# Fitting a nanobody to a helical patch of phosphodiesterase 9A

How can a nanobody's loops cover a largely helical surface where oily and aromatic side chains lie among polar and charged ones? That is the problem posed by this segment of a cGMP-specific phosphodiesterase 9A-like protein (isoform X3) from rays (Batoidea). All structures and binding outcomes here are computed, not measured.

Target sequence: MLSCIEYMFHSLGLVNQFNINGITLKRWLLSVQENYRENPFHNFRHSFCVTQTMHGMIQLCELQARLKPIDILILMTSAVCHDLDHPGLNNT

Starting nanobody: QVQLQESGGGLVQAGGSLRLSCAASGTSASDLPIGWYRQAPGKQREWVAGILFLDLTLYADFVKGRFTISRDNAKNTVFLQMNSLKPEDTAVYYCNRIILYDDDDPGPWGKGTQVTVSS

Modelled complex:
């Protein structure tokens, strides 16, 4: 699952556009996985499905041509983190 | 709420290094997405680097490889380590919250910290 999310960030050009270090991205994804609250494997698997759906929608709707790179980054990071127990991502 | 204080600026020769600090105080200061920005005289403020929730780090193209953003959550402080400084890096440096949606205001800017790089 983590390697697929890494690929999605690369395929959307986010790594190059924001100069994200590859080791840092991998550590970040591990930290996100560790921070899923009660059942990290099951909760993270749901987050992966949401992230995969977001990646597909961005490509099918050609959002890279319509949105700024920061908006694409926000969509992807929000999808990865959407079910974390931290309220800084404006989840209601 | 959260207050941010910049420090660590100064005068340095080209090729030198400085470390800037962004100290956060107030409730809920930890884990905030924080960015460094800079403004040279007569220019618009521009984004330099960012650190997101769980320390995902982001950099503008012009500073890649020379600057490193990091965070010490125990001290609620974000750092910008600036190496290989050039005269064009001369600016007032600010830290502020990164707004994850484009339509939100990041809040008031601090006084910043002056960085001056002599040739």
């Amino acid at each position: 699952m983590l390697s697929c999310i890494e690929y999605m960030f690369h395929s959307l050009g986010l790594v190059n556009q924001f100069n994200i270090n590859g080791i840092t991205l991998k550590r970040w994804l591990l930290s996100v996985q560790e921070n899923y609250r009660e059942n990290p494997f099951h909760n993270f698997r749901h987050s992966f499905c949401v992230t995969q759906t977001m990646h597909g929608m961005i490509q099918l709707c050609e959002l890279q041509a319509r949105l700024k790179p920061i908006d694409i980054l926000i969509l992807m990071t929000s999808a990865v983190c959407h079910d974390l127990d931290h309220p800084g991502l404006n989840n209601t | 709420q959260v207050q941010l204080q910049e420090s660590g600026g100064g005068l340095v020769q080209a090729g030198g290094s400085l470390r800037l600090s962004c100290a956060a105080s107030g409730t809920s200061a930890s884990d905030l997405p924080i960015g460094w920005y800079r403004q040279a005289p007569g220019k618009q403020r521009e984004w330099v680097a960012g650190i997101l929730f769980l320390d995902l780090t982001l950099y503008a193209d012009f500073v890649k490889g020379r600057f490193t953003i990091s965070r010490d959550n125990a001290k609620n402080t974000v750092f910008l380590q600036m190496n290989s400084l050039k005269p064009e890096d001369t600016a007032v440096y600010y830290c502020n919250r990164i707004i994850l949606y484009d339509d939100d205001d990041p809040g008031p800017w601090g006084k910043g910290t002056q960085v001056t790089v002599s040739s």

Numbering runs sequentially along each chain, not by an antibody scheme. Each candidate alters the baseline, the best design so far. Residues are the binder's unless marked as the target's, and CDR1, CDR2 and CDR3 are its variable loops.

## L54N and L58F

What do these CDR2 changes do to predicted binding? They weaken it.

Asn54 hydrogen-bonds to target Ser31 but gives up leucine's contacts with target Val32 and Asn35. Phe58 keeps target Phe18, Ile20 and Leu73 and adds Ile70. The pose shifts, and framework Asp61 loses its hydrogen bond to target Asn19, so the extra bulk may come at a cost.

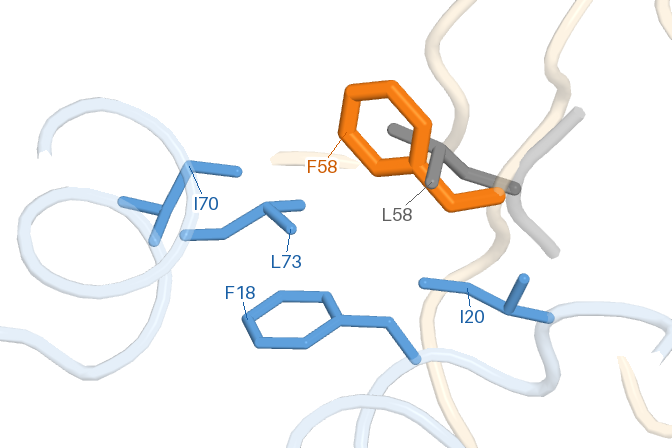
L58F, old side chain gray and new orange, with target Phe18, Ile20, Ile70 and Leu73 in blue. Throughout, dashed lines are the polar contacts of just the one model drawn; the discussion ignores those that don't recur across predictions.

## L54P and D102E

Is this candidate predicted to be better, worse or tied? Far worse.

Leu54 lies against target Ser31, Val32 and Asn35, while Asp102 in CDR3 has no steady partner. The candidate cannot be placed reliably. Proline may distort CDR2, though its effect is not isolated.

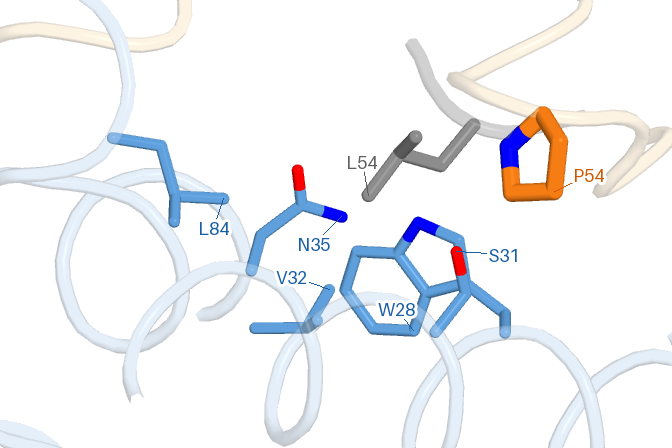
L54P with target Trp28, Ser31, Val32 and Asn35.

## L100G and Y101F

Do these CDR3 changes impair predicted binding? No, they improve it greatly, and both enter the baseline.

Gly100 gives up most of leucine's contact with target Ile74. Where Tyr101 only grazed that residue, Phe101 settles against target Asp71, Ile74 and Leu75, with a backbone hydrogen bond to Asp71. Leu52 also gains target Leu73, while Leu54 leaves target Ser31. Flexible glycine may let the nonpolar ring reach the helix, but neither change earns the credit alone.

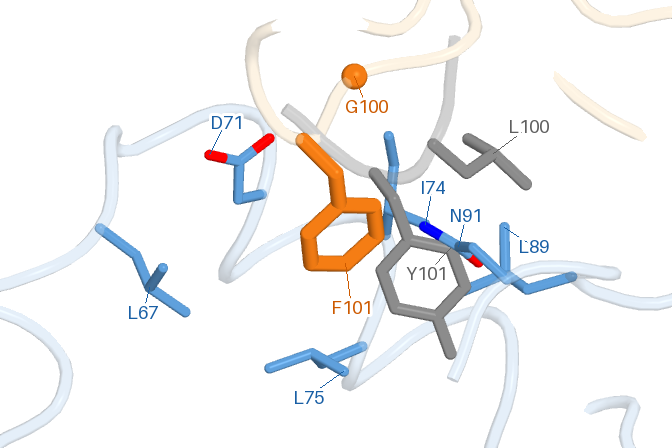
L100G and Y101F near target Asp71, Ile74 and Leu75, with the old binder overlaid on the new pose.

## F53W and L56V

Is the nanobody expected to bind better with these CDR2 changes? No, far worse.

In the baseline, Phe53 meets target Cys81, Leu84 and His86, and Leu56 rests on target Leu25 and Trp28. No dependable pose emerges afterward. Tryptophan could be too large, or valine too short.

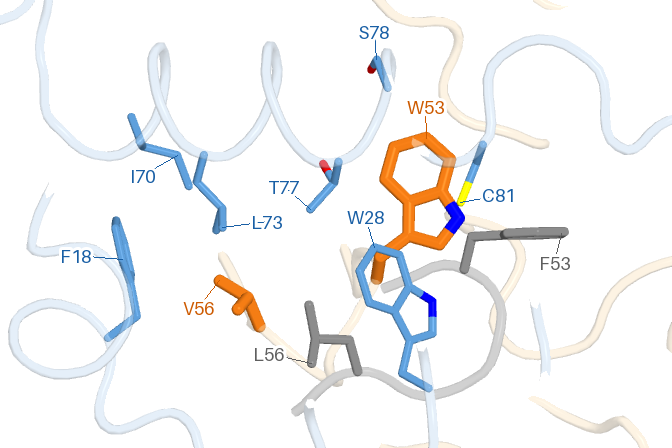
F53W and L56V with target Trp28, Leu73, Thr77 and Cys81.

## I98Y and F101G

Is this candidate a worse predicted binder than the baseline? No, it is about equal, and the baseline stays.

Tyr98 loses isoleucine's contact with target Ile70, which Ile99 picks up. Gly101 surrenders the ring's hold on target Asp71, Ile74 and Leu75. The contacts do not explain the tie, which cautions against calling Phe101 essential.

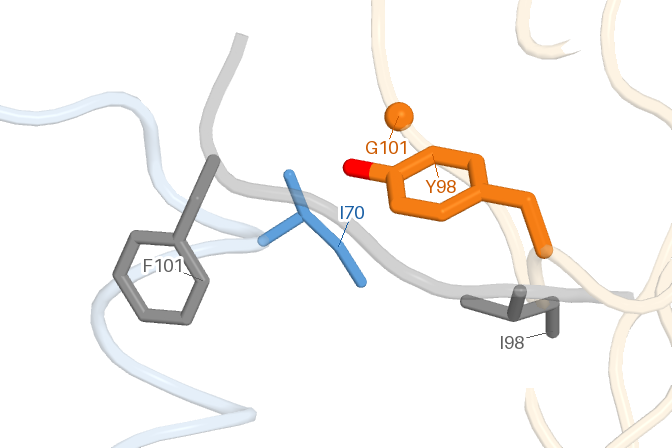
I98Y and F101G near target Ile70, with the old binder overlaid on the new pose.

## F53N and L56I

What does this pair do to modelled binding? It weakens it sharply.

Asn53 keeps the backbone hydrogen bond to target Trp28 but loses the ring's contacts with target Cys81, Leu84 and His86. Ile56 trades target Leu25 for Ile20. Lost nonpolar surface and altered branching are both plausible causes.

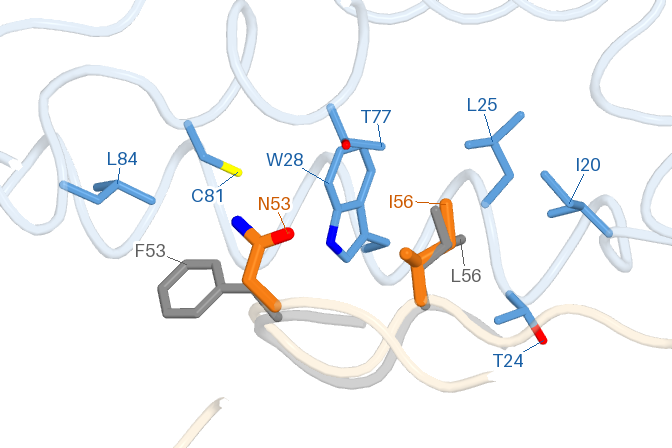
F53N and L56I with target Ile20, Leu25, Trp28 and Cys81.

## Y59R and F101H

Do these changes impair predicted binding? Yes, they do.

Arg59 in CDR2 preserves the backbone hydrogen bonds to target Phe18 and Asn19. His101 only brushes target Asp71, losing phenylalanine's packing and backbone bond. A more polar ring may suit target Ile74 and Leu75 poorly, but the earlier tie with glycine suggests Arg59 could share the blame.

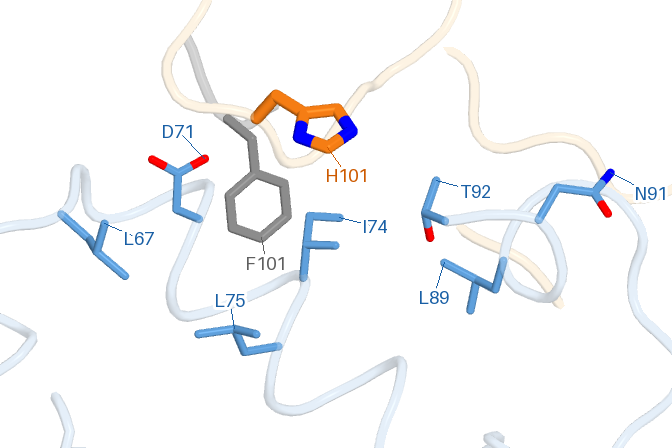
F101H with target Asp71, Ile74 and Leu75.

## L56Q and F101L

Is binding predicted to improve with this pair? No, it is far worse.

Leu56 covers target Leu25 and Trp28, and Phe101 covers target Ile74 and Leu75, but their replacements yield no trustworthy pose. Burying glutamine's amide among nonpolar groups may be costly.

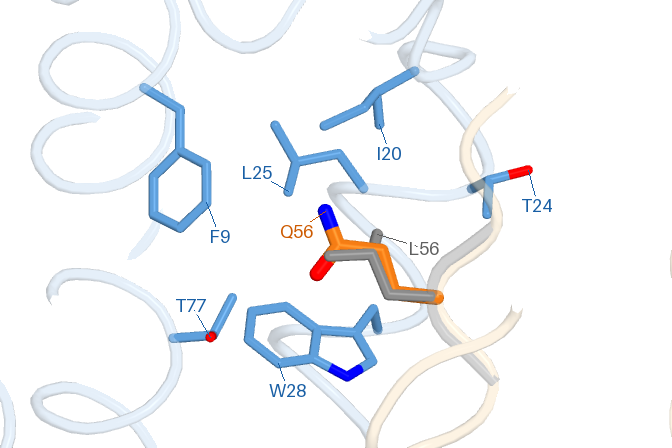
L56Q overlaid on the earlier pose, with target Ile20, Leu25 and Trp28.

## L52Y and D55Y

Does the prediction come out better, worse or level? Much worse.

In CDR2, Leu52 touches target Leu73, while Asp55 skims target Thr24 and Trp28. With tyrosines at both positions the placement becomes uncertain, perhaps because the rings crowd the loop.

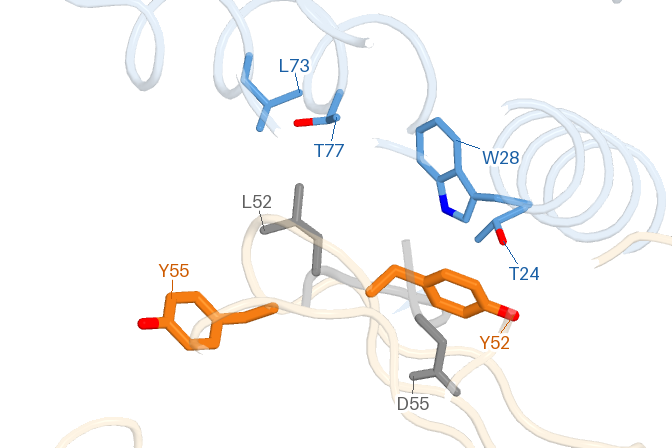
L52Y and D55Y with target Thr24, Trp28, Leu73 and Thr77.

## F53I and L54M

Do these CDR2 changes harm computed binding? No, they improve it, and both are carried forward.

Ile53 keeps target Cys81 and the backbone bond to target Trp28, but releases target Leu84 and His86. Met54 retains target Val32 and Asn35, adds Trp28, Ser31 and Leu84, and makes its own backbone bond to Trp28. Leu56 moves from target Leu25 to Ile20. The smaller residue at 53 may make room for methionine's long, pliable chain.

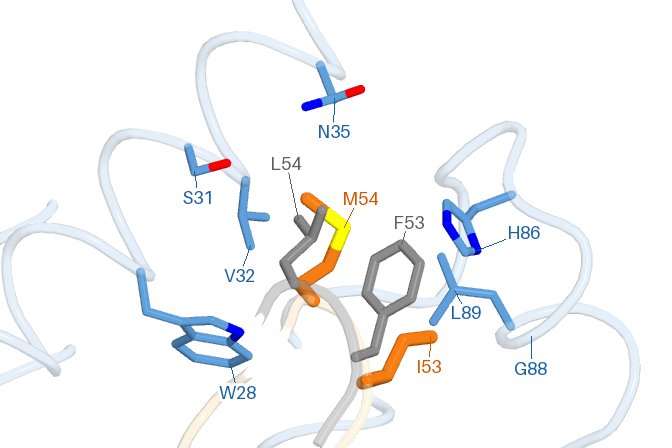
F53I and L54M with target Trp28, Ser31, Val32 and Asn35.

## D31H and I99Y

Is this candidate expected to bind worse than the baseline? Yes, it is.

In CDR1, His31 reaches target Leu89, where aspartate only grazed target His86. In CDR3, Tyr99 loses isoleucine's faint touch on target Ile74. These peripheral differences do not explain the decline.

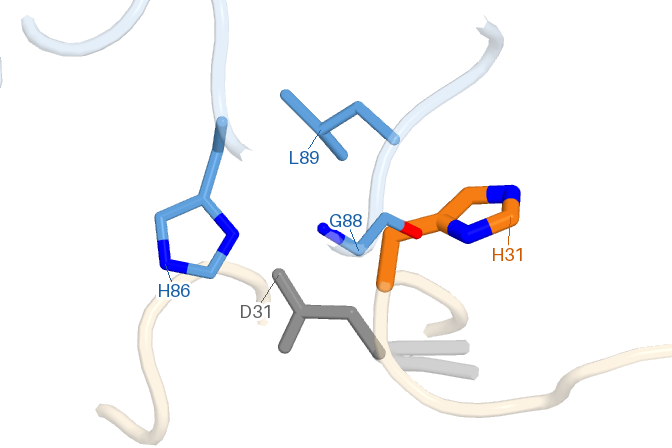
D31H with target His86, Gly88 and Leu89.

## D55M and L56K

What happens to predicted binding with these changes? It falls steeply.

Asp55 hardly reaches target Trp28, whereas Leu56 nestles against target Ile20 and Trp28. The candidate has no reliable pose, possibly because lysine brings a charge into that oily patch.

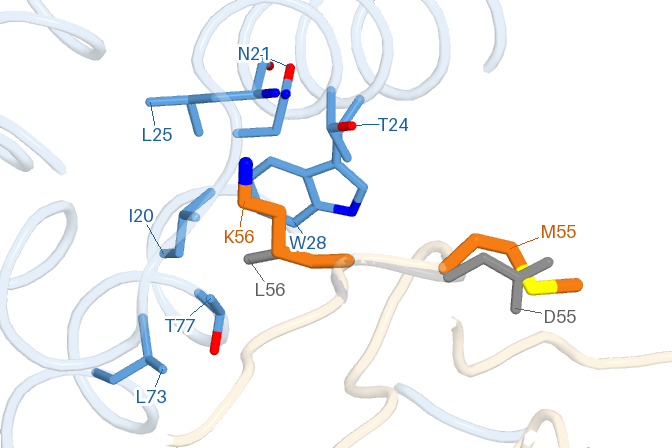
D55M and L56K overlaid on the earlier pose, with target Ile20, Thr24 and Trp28.

## I98E and G100D

Is predicted binding better, worse or unchanged with these CDR3 acids? Worse.

Unlike glycine, Asp100 forms a salt bridge with target Lys68. However, Glu98 loses target Ile70, and Phe101 loses its backbone bond and its packing against target Asp71 and Ile74. The new charge pair apparently cannot repay the disruption.

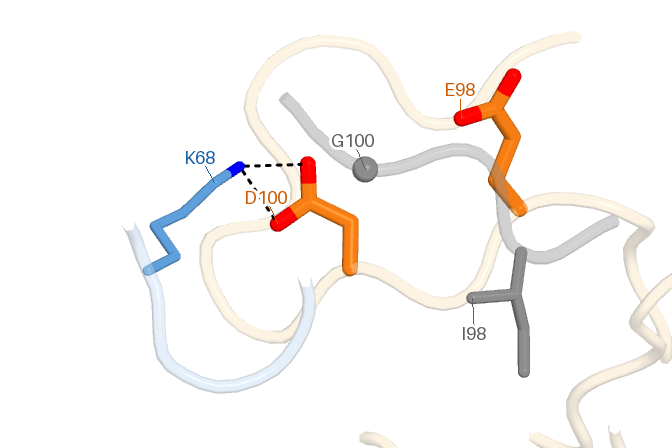
I98E and G100D near target Lys68, with the old binder overlaid on the new pose.

## L56I and L58F

Does the modelled nanobody bind better with this pair? No, far worse.

Both positions let go of target Ile20, as Ile56 gains target Thr77 and Phe58 gains target Ile70. The pose shifts, as in the earlier L58F candidate, and Met54 loses target Ser31. Shape seems to matter even when side chains stay hydrophobic.

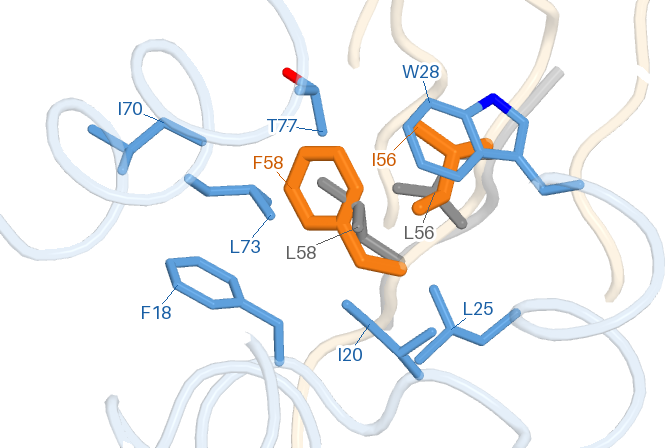
L56I and L58F with target Phe18, Ile20, Trp28, Ile70 and Thr77.

## S30T and L56R

Is this candidate predicted to trail the baseline? Yes, by a wide margin.

Ser30 in CDR1 has no steady contact, so suspicion falls on charged arginine replacing leucine beside target Ile20 and Trp28. The resulting pose is too uncertain to confirm this.

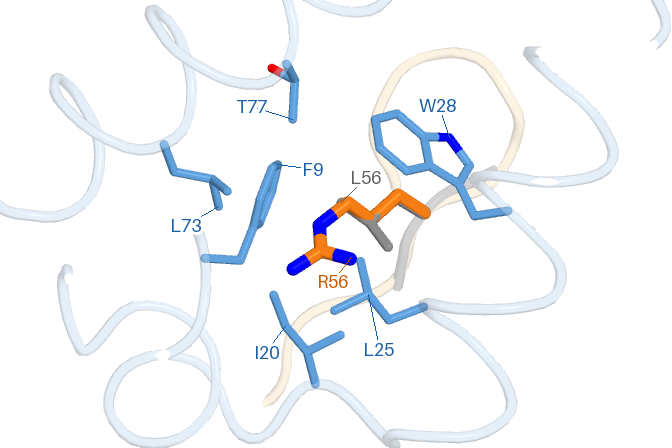
L56R overlaid on the earlier pose, with target Ile20, Leu25 and Trp28.

## D31A and Y59F

What do these changes do to computed binding? They weaken it greatly.

Ala31 loses a glancing contact with target His86, and Phe59 keeps tyrosine's backbone bonds to target Phe18 and Asn19. Phe101 slips off target Ile74, but the contacts hardly account for so large a drop.

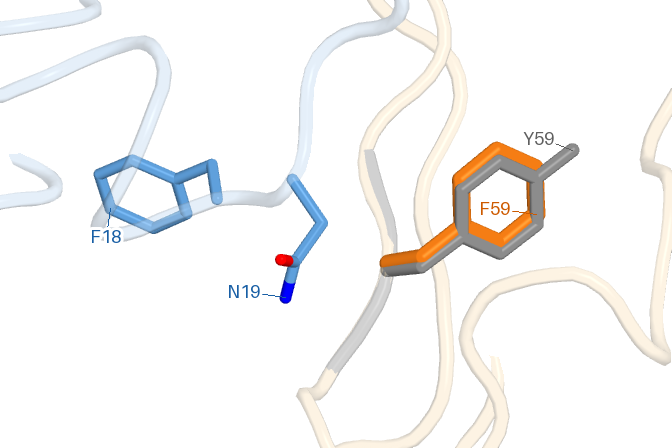
Y59F with target Phe18 and Asn19.

## M54H and I98K

Does this pair predict a gain, a loss or a tie? A large loss.

His54 keeps target Val32, Asn35 and Leu84 but loses Ser31 and Trp28, backbone bond included. Lys98 abandons target Ile70. A rigid polar ring and a charged chain probably fit these spots less well than their nonpolar predecessors.

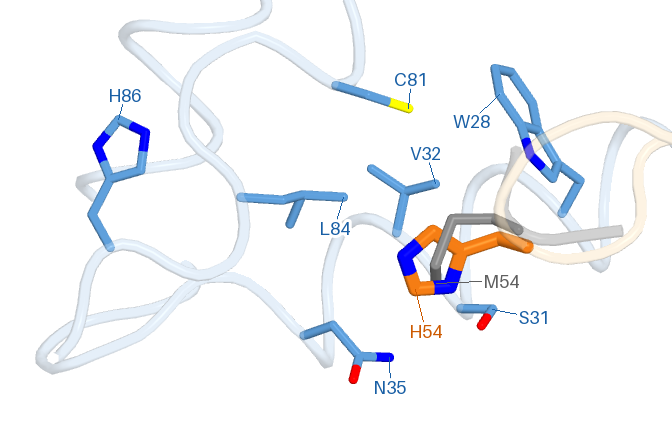
M54H with target Trp28, Ser31, Val32, Asn35 and Leu84.

## L52I and Y59V

Do these CDR2 changes impair modelled binding? Yes, it weakens.

Ile52 keeps target Leu73 and adds Thr77. Val59 retains the backbone bonds and also leans on target Asn19. Contacts increase, leaving the decline unexplained.

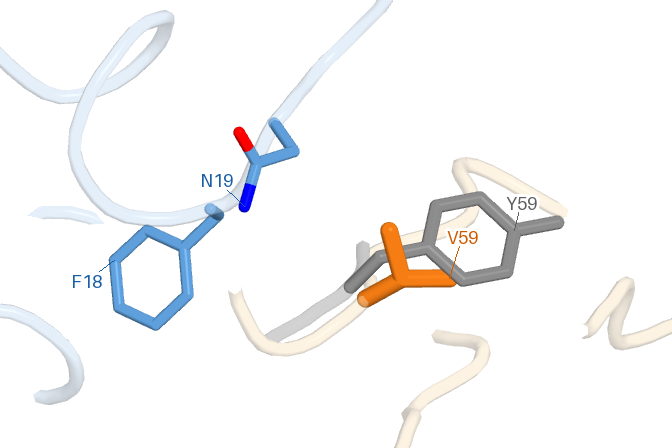
Y59V with target Phe18 and Asn19.

## The design with F53I, L54M, L100G and Y101F

The best design carries these four changes. It has a confidently modelled interface and is predicted to bind far better than the starting nanobody.

Final sequence: QVQLQESGGGLVQAGGSLRLSCAASGTSASDLPIGWYRQAPGKQREWVAGILIMDLTLYADFVKGRFTISRDNAKNTVFLQMNSLKPEDTAVYYCNRIIGFDDDDPGPWGKGTQVTVSS

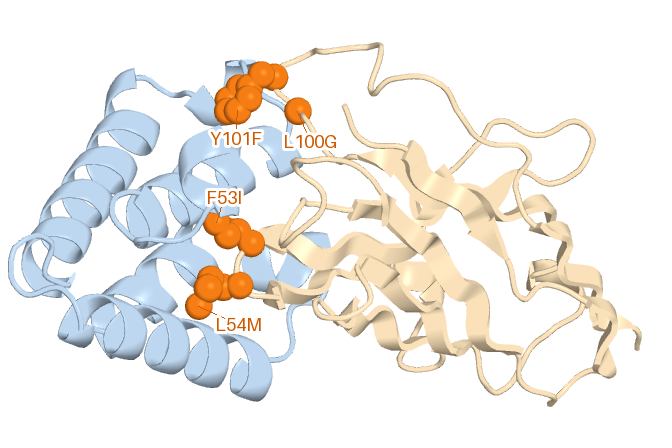
The final complex, target pale blue and binder pale orange, with changed side chains as orange spheres.

## What this target wants

The predictions favor a closely fitted, nonpolar CDR2. Ile53 and Met54 make backbone bonds to target Trp28, with methionine spreading toward target Val32 and Leu84. Leucines at 52, 56 and 58 cover target Phe18, Ile20, Trp28 and Leu73. Tyr59's backbone and framework Trp47 and Asp61 hold the edge at target Phe18 and Asn19.

In CDR3, they favor nonpolar Ile98 against target Ile70, and small Gly100 paired with Phe101 beside target Ile74 and Leu75, although that ring is dispensable alongside I98Y. Asp102 adds a salt bridge to target Lys68.

They disfavor polar replacements at 53 and 54, proline at 54, added bulk at 52, 55 and 58, charge at 98, and replacing Tyr59. Above all, every candidate that replaces Leu56 is predicted to bind far worse. Because the changes come in pairs, each of these single-position lessons remains an inference.